The starting design is a 63-residue minibinder that sits against the bacterial HTH-type transcriptional regulator MntR through its first and third helices.

Target sequence: MTVPTPSMEDYLERIYRLIEEKGYARVSDIAEALEVHPSSVTKMVQKLDQRKYLVYEKYRGLVLTPKGRKIGKRLVDRHALLEEFLRIIGVNEDQIYADVEGIEHHLSWDSITCIGYLVQYFKADPERIKELRRLKEADEREMESDEPNPSSLEG

Starting binder sequence: SPEEARLMRLYDEFKSLAEGYSASELKSVFRRFIEENKDEITPDQYDILEDLYYMILYKKENQ

Predicted starting complex, target first:
């Protein structure tokens, strides 16, 4: 039993999103979304077909198999979970997408599952998130406190 | 439907036509085929035919 490679995962995730959003996934749409040449897309589609993640239906185009839909949904859910995790721990919003893209293929599914429980833990009590955020806030105050206030009074 | 039957005909026609050409010739063959038939093709049907073109091209380049 094999798992998709990181490149296969990017394709399956994008194909799943396109089908959910538009009802279909065309070679040109996939190529544009992944910023690759259409020939790269057709090469990968053949590999995904060989692995039974999708089929080409004559006259209709690319269709995900039940196996492909299951994996595609897991990959979309993984991406969303990792974004939520990074957001909770205080990563700046403008960094989250790039950081998820950089790590998501390199975590085991056991790690993803455990991160899911950690996210649940923090969301179950808003004070837990606040306590975590206080560490970052304390550092930010220290960086801003280096100038004396010339109008300060003796205490 | 008449639109679906037309797509099936054009799809099969291009697939058969493409058998006689090399990978290097196929882009111009596809463009001519589309130009000759564009009044019969919706944008979604064009995308379906273009997908077929890319798949045939890949097969020819890997033979």
């Amino acid at each position: 039993m094999t798992v998709p490679t990181p490149s296969m995962e990017d394709y399956l995730e994008r194909i799943y999103r396109l089908i959910e959003e538009k009802g279909y996934a065309r070679v040109s749409d996939i190529a544009e979304a992944l910023e690759v040449h259409p020939s790269s897309v057709t090469k990968m589609v053949q590999k995904l077909d060989q692995r039974k993640y999708l089929v080409y239906e004559k006259y209709r185009g690319l269709v995900l198999t039940p196996k492909g839909r299951k994996i595609g949904k897991r990959l979309v859910d993984r991406h969303a979970l990792l974004e939520e995790f990074l957001r909770i721990i205080g990563v700046n919003e403008d960094q989250i997408y790039a950081d998820v893209e950089g790590i998501e293929h390199h975590l085991s599914w056991d790690s993803i599952t455990c991160i899911g429980y950690l996210v649940q833990y923090f969301k179950a009590d808003p004070e837990r998130i606040k306590e975590l955020r206080r560490l970052k806030e304390a550092d930010e105050r220290e960086m801003e406190s280096d100038e004396p206030n010339p109008s300060s009074l003796e205490g | 439907s008449p639109e679906e039957a037309r797509l099936m005909r054009l799809y099969d026609e291009f697939k058969s036509l493409a058998e006689g050409y090399s990978a290097s010739e196929l882009k111009s063959v596809f463009r001519r085929f589309i130009e000759e038939n564009k009044d019969e093709i919706t944008p979604d049907q064009y995308d379906i035919l273009e997908d077929l073109y890319y798949m045939i091209l890949y097969k020819k380049e890997n033979q």

Helix 1 of the binder brings Met8, Tyr11 and Asp12 to the target loop around Lys58 and Tyr59. Helix 3 places the acidic Asp44, Asp47 and Asp51 near target Arg26, while its Tyr54, Met55 and Tyr58 cover a surface that includes target Val27, Thr42 and Tyr56. All structures and effects described here are computed, from predicted complexes assessed at their interface, and none is measured. Each step makes one or more swaps in the parent, the best binder so far, and is compared with it.

The first step combines Asp44Arg and Leu52Ala in helix 3. Asp44 forms a salt bridge with target Arg26, and Leu52 only grazes target Tyr56. The pair is expected to enhance affinity greatly, and the variant becomes the parent. Arg44 lies against target Tyr24 and hydrogen-bonds to the backbone of target Arg60, while Ala52 remains marginal. Binder Asp47 and Glu50 gain salt bridges to target Arg26 and Leu7 reaches target Tyr59, although binder Tyr11, Ile48 and Tyr54 each lose some packing. Arginine's reach may explain the gain, but the two swaps are not tested separately.

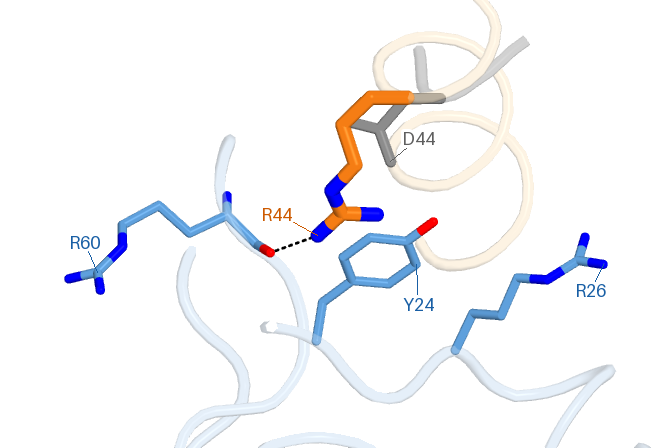
Asp44Arg beside target Tyr24, Arg26 and Arg60, with the old side chain in gray, the new one in orange and target residues in blue. Throughout, dashed lines are the polar contacts of just the one model drawn; the discussion ignores those that don't recur across predictions.

Arg44Tyr next puts an aromatic ring in place of the arginine that touches target Tyr24 and the Arg60 backbone. The swap is predicted to destabilize the complex strongly. Tyr44 merely brushes target Tyr59 and Arg60, and binder Leu7 loses its contact with target Tyr59. A rigid ring probably cannot combine packing and backbone hydrogen bonding as the flexible arginine does.

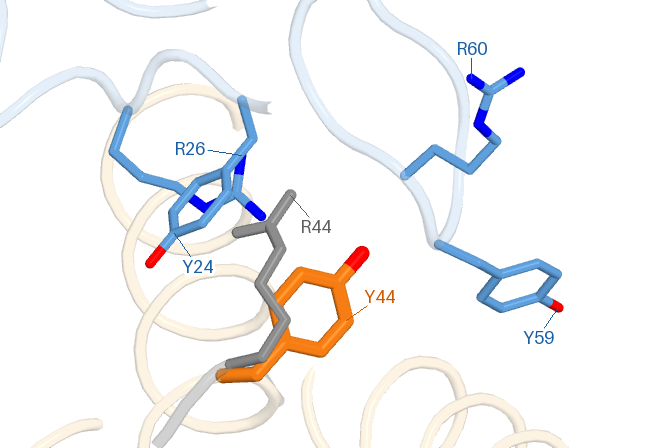
Arg44Tyr with target Tyr24, Arg26, Tyr59 and Arg60.

Farther along helix 3, Tyr54Ala trims a ring that rests on target Val27 and Pro38 to a methyl group. This is expected to reduce affinity sharply, and the binder can no longer be placed reliably on the target. Covering this nonpolar patch with a broad ring appears to be important.

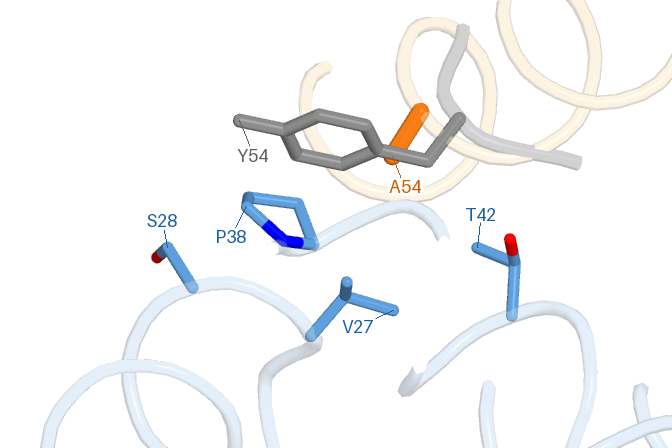
Tyr54Ala with target Val27, Ser28, Pro38 and Thr42.

Asp51Leu replaces a mid-helix carboxylate that touches target Arg26 and Val27 and hydrogen-bonds to the Val27 backbone. A large destabilization of the complex is predicted. Leu51 instead meets target Tyr56, Gly61 and Leu62, while binder Glu50 loses its salt bridge and Asp12 its packing against target Tyr59. The new nonpolar contacts apparently do not repay the loss of a backbone hydrogen bond, which a leucine side chain cannot make.

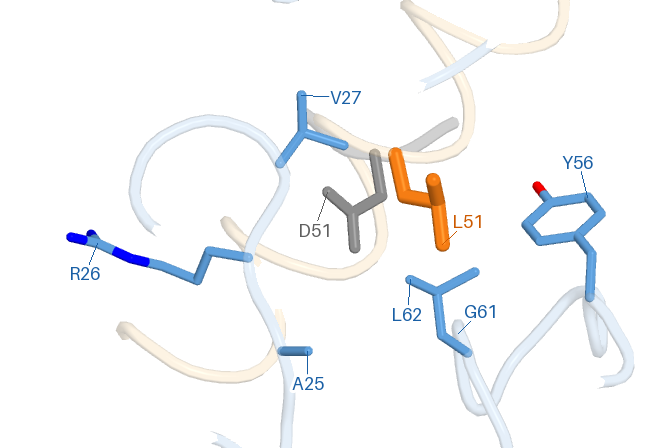
Asp51Leu among target Arg26, Val27, Tyr56, Gly61 and Leu62.

Asp47Gln lengthens and neutralizes a helix 3 residue that lies against target Arg26 and forms a salt bridge with it. The swap is expected to reduce affinity substantially. Gln47 still touches target Arg26, without the charge pairing, and adds packing and a hydrogen bond with target Tyr24. These contacts do not clearly explain so large an effect, though the longer side chain may fit poorly here.

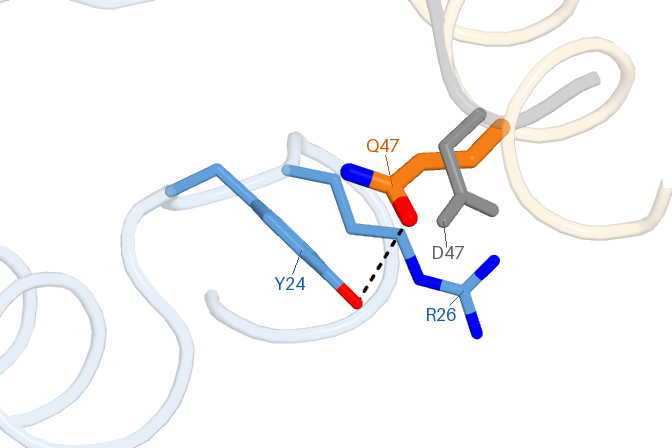
Asp47Gln beside target Tyr24 and Arg26.

One turn away, Glu50 makes a salt bridge with target Arg26 and a hydrogen bond with target Ser28. Making it nonpolar through Glu50Met is predicted to destabilize the complex markedly. Met50 finds no lasting partner, and a new hydrogen bond between the binder's Ala52 backbone and target Tyr56 does not compensate. This polar site seems to call for a carboxylate.

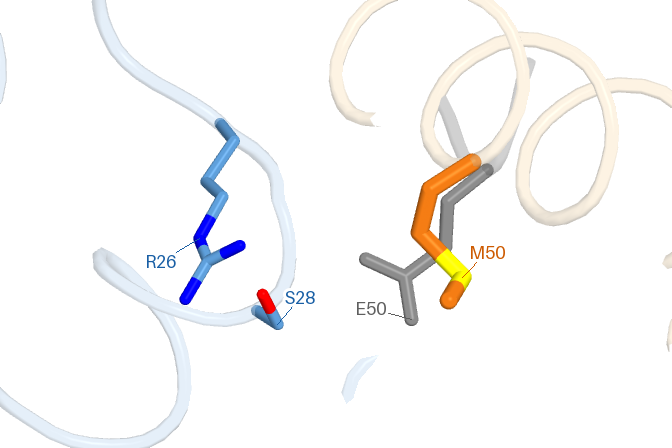
Glu50Met beside target Arg26 and Ser28.

The next step pairs Leu7Tyr, at a helix 1 contact with target Tyr59, with Glu50Lys, which reverses the charge facing target Arg26 and Ser28. Together they are expected to reduce affinity greatly, and no dependable binding geometry emerges. Repulsion between Lys50 and target Arg26 is plausible, but the larger ring at binder position 7 may also contribute.

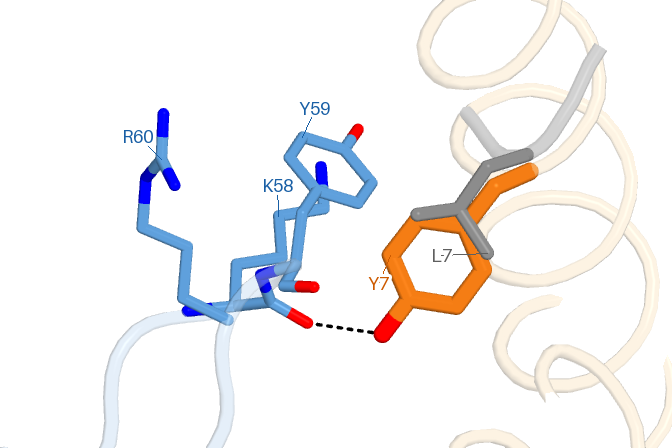
Leu7Tyr near target Lys58, Tyr59 and Arg60.

Also in helix 1, Tyr11Leu replaces a residue that hydrogen-bonds to target Tyr56 and lies along target Lys58 and Tyr59. The complex is predicted to be strongly destabilized, with the binder's position left uncertain. Leucine keeps hydrophobic character but has neither the flat ring nor the hydroxyl that probably suit tyrosine to this loop.

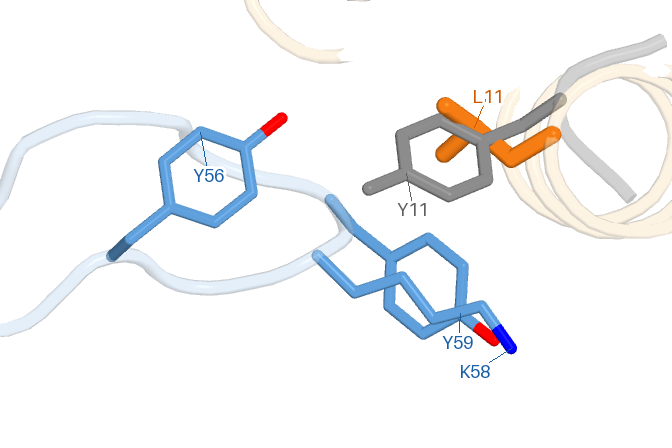
Tyr11Leu with target Tyr56, Lys58 and Tyr59.

Ile48Thr and Tyr54Leu then change helix 3 together. In the parent, Ile48 touches target Tyr59, and Tyr54 covers target Val27 and Pro38. The combination is expected to reduce affinity by a wide margin and yields no trustworthy placement. Both swaps shrink a packing side chain, which may loosen the fit, but their shares of the effect are unknown.

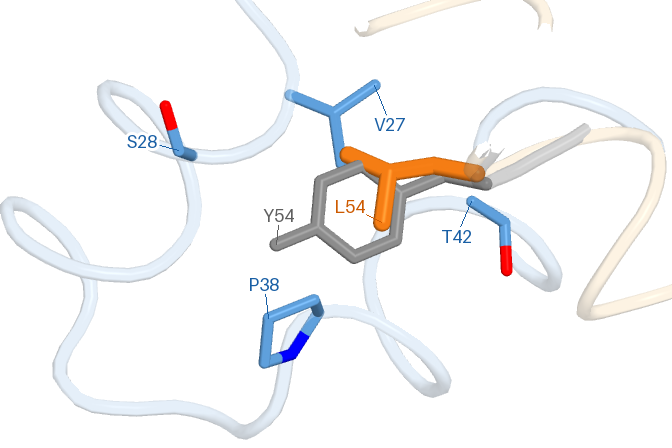
Tyr54Leu with target Val27, Ser28, Pro38 and Thr42.

Asp47Ala removes the carboxylate from the residue that leans on target Arg26 and pairs with its charge. The swap is predicted to stabilize the complex, and it joins Asp44Arg and Leu52Ala in the new parent. Ala47 nestles against target Tyr24 and Arg26, so this salt bridge appears dispensable. Given the glutamine result, the likely advantage is small size more than neutrality, perhaps helped by alanine's preference for helices.

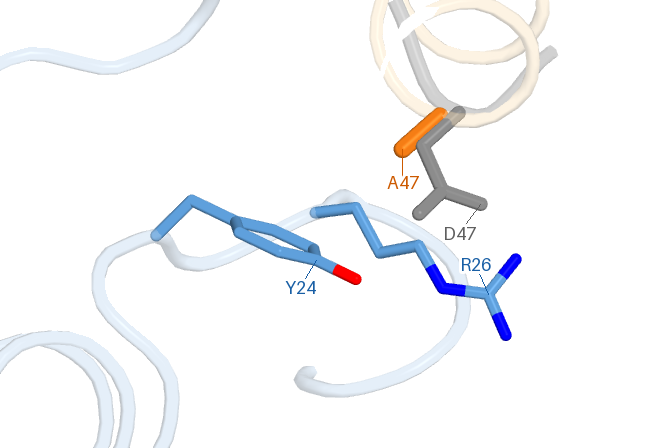
Asp47Ala beside target Tyr24 and Arg26.

Glu50Arg and Asp51Phe exchange two adjacent acidic residues, the first bonded to target Arg26 and Ser28 and the second to the backbone of target Val27. The pair is expected to reduce affinity severely, and the model settles on no reliable arrangement. A positive charge facing target Arg26 and a bulky ring in place of a hydrogen-bond acceptor could each be responsible.

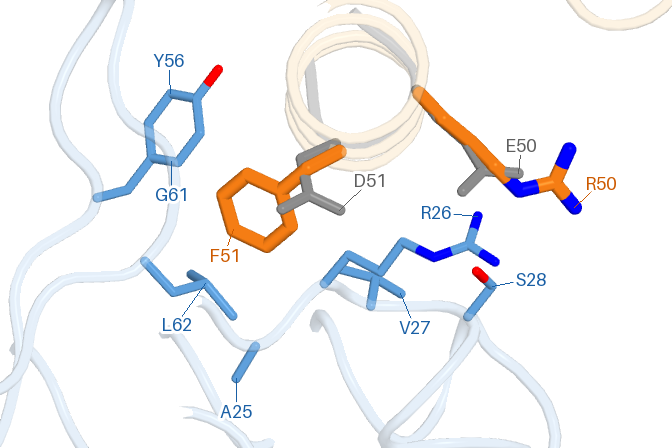
Asp51Phe and Glu50Arg, overlaid on the parent's pose, with target residues including Arg26, Val27, Ser28 and Tyr56.

Arg44Thr puts a short, branched side chain where arginine reaches target Tyr24 and the Arg60 backbone. This is predicted to destabilize the complex greatly. Thr44 makes no persistent target contact, and binder Asp51 loses its packing against target Arg26. Together with the tyrosine variant, this suggests that arginine's length and hydrogen-bonding tip matter in their own right.

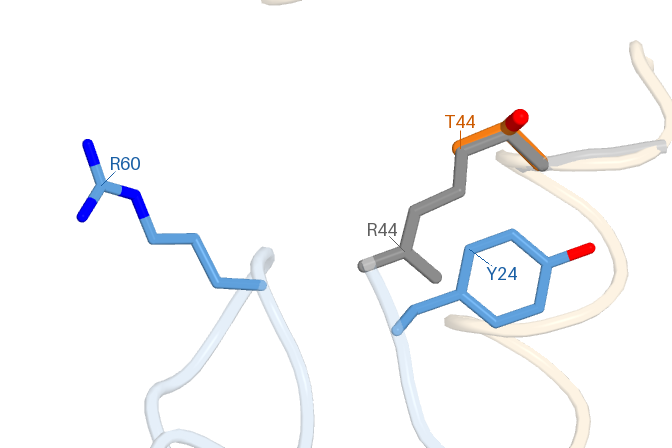
Arg44Thr near target Tyr24 and Arg60.

Toward the end of helix 3, Tyr58Ile alters the binder residue that spans Thr42, Lys43 and Gln46 on a target helix. A large reduction in affinity is expected. Ile58 still meets target Thr42 and Lys43 but no longer Gln46, suggesting that the shorter side chain covers too little of that helix.

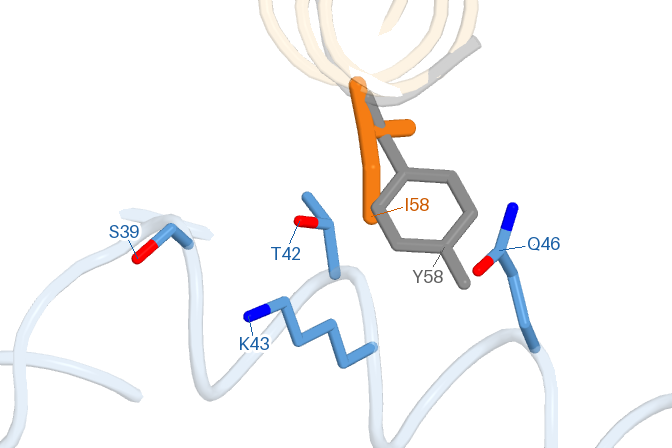
Binder Tyr58Ile with target Ser39, Thr42, Lys43 and Gln46.

Ala47Trp enlarges the residue against target Tyr24 and Arg26, while Met55Val shortens the one touching target Thr42, Val45 and Tyr56. Made together, they are predicted to destabilize the complex severely, and the binding mode becomes unclear. Tryptophan may crowd its site and valine may fall short of methionine's partners, but neither effect is isolated.

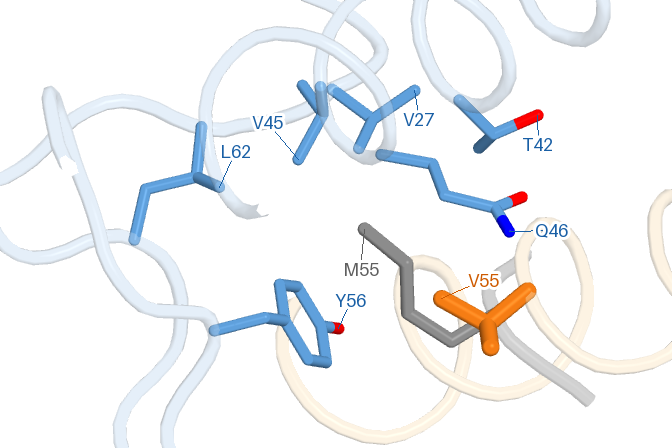
Met55Val among target Val27, Thr42, Val45, Gln46, Tyr56 and Leu62.

Tyr54Arg substitutes a long, charged side chain for the ring over target Val27 and Pro38. The swap is expected to reduce affinity substantially. Arg54 retains both contacts, but binder Arg44 loses its hydrogen bond to the target Arg60 backbone and Met55 loses touch with target Val45. Reaching the nonpolar patch seems insufficient, and a flexible cation there may shift how the whole helix sits.

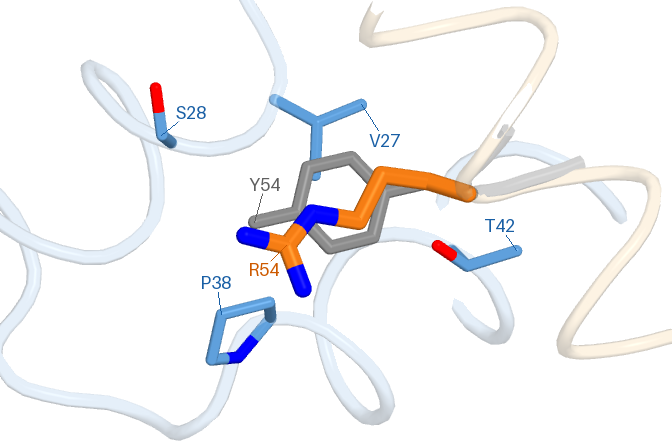
Tyr54Arg with target Val27, Ser28, Pro38 and Thr42.

Met8Arg changes a helix 1 contact with target Tyr59, and the accompanying Glu50Gln neutralizes the partner of target Arg26 and Ser28. The prediction is a strongly destabilized complex. Arg8 still touches target Tyr59 and Gln50 keeps the hydrogen bond to target Ser28, but the salt bridge disappears, as does packing between binder Asp51 and target Arg26. The binder's Ala52 backbone gains a hydrogen bond to target Tyr56. The missing negative charge is a likely cause, in line with Glu50Met, although Arg8 may play a part.

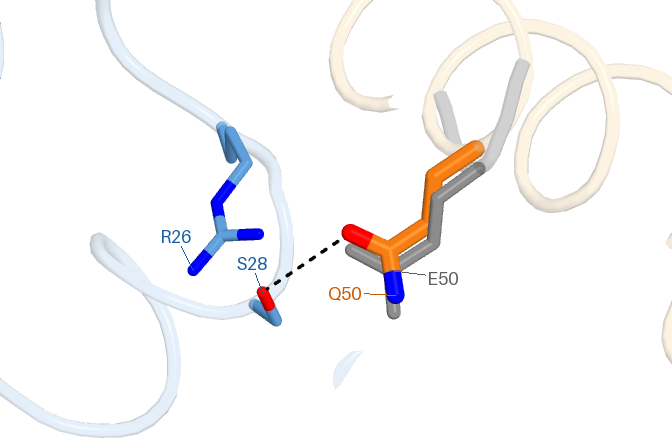
Glu50Gln beside target Arg26 and Ser28.

Tyr11Met places a flexible nonpolar chain where tyrosine hydrogen-bonds to target Tyr56 and rests on target Lys58 and Tyr59. It is expected to reduce affinity markedly. Met11 keeps both loop contacts and binder Lys15 now reaches target Lys58, but the hydrogen bond is gone and binder Asp12 loses its packing against target Tyr59. As with leucine, hydrophobic character alone appears unable to replace the ring and hydroxyl.

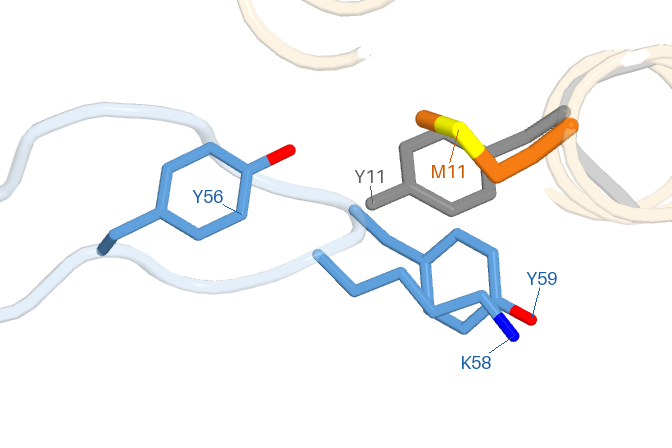
Tyr11Met with target Tyr56, Lys58 and Tyr59.

The best design overall carries Asp44Arg, Asp47Ala and Leu52Ala. Its interface is modelled with confidence, and the swaps together are expected to enhance affinity greatly over the starting design.

Final binder sequence: SPEEARLMRLYDEFKSLAEGYSASELKSVFRRFIEENKDEITPRQYAILEDAYYMILYKKENQ

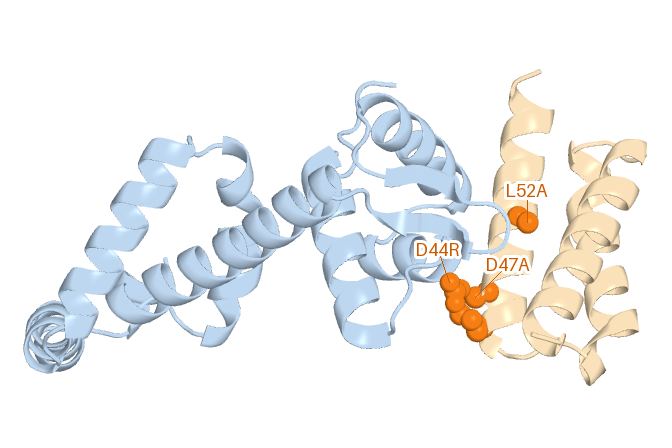
The final complex, with MntR in pale blue, the binder in pale orange and the changed side chains Arg44, Ala47 and Ala52 as orange spheres.

For this face of MntR, the predictions favor precisely placed polar groups on helix 3. Binder Glu50 pairs with target Arg26 and Ser28, Asp51 accepts a hydrogen bond from the target Val27 backbone, and the long Arg44 reaches target Tyr24 and the Arg60 backbone. Between them, binder position 47 does best with a small alanine, even at the cost of a salt bridge. Ala52 is carried along, with its own contribution unknown.

The predictions also favor tyrosine at binder position 11, against target Tyr56, Lys58 and Tyr59, at position 54, over target Val27 and Pro38, and at position 58, across target Thr42, Lys43 and Gln46. Binder Leu7, Met8, Ile48 and Met55 add nonpolar packing and Asp12 pairs with target Lys58, though none is tested alone. The changes the predictions disfavor are replacing those tyrosines with smaller or flexible side chains, removing the carboxylates at binder positions 50 and 51, lengthening position 47, and putting a short or rigid residue at position 44.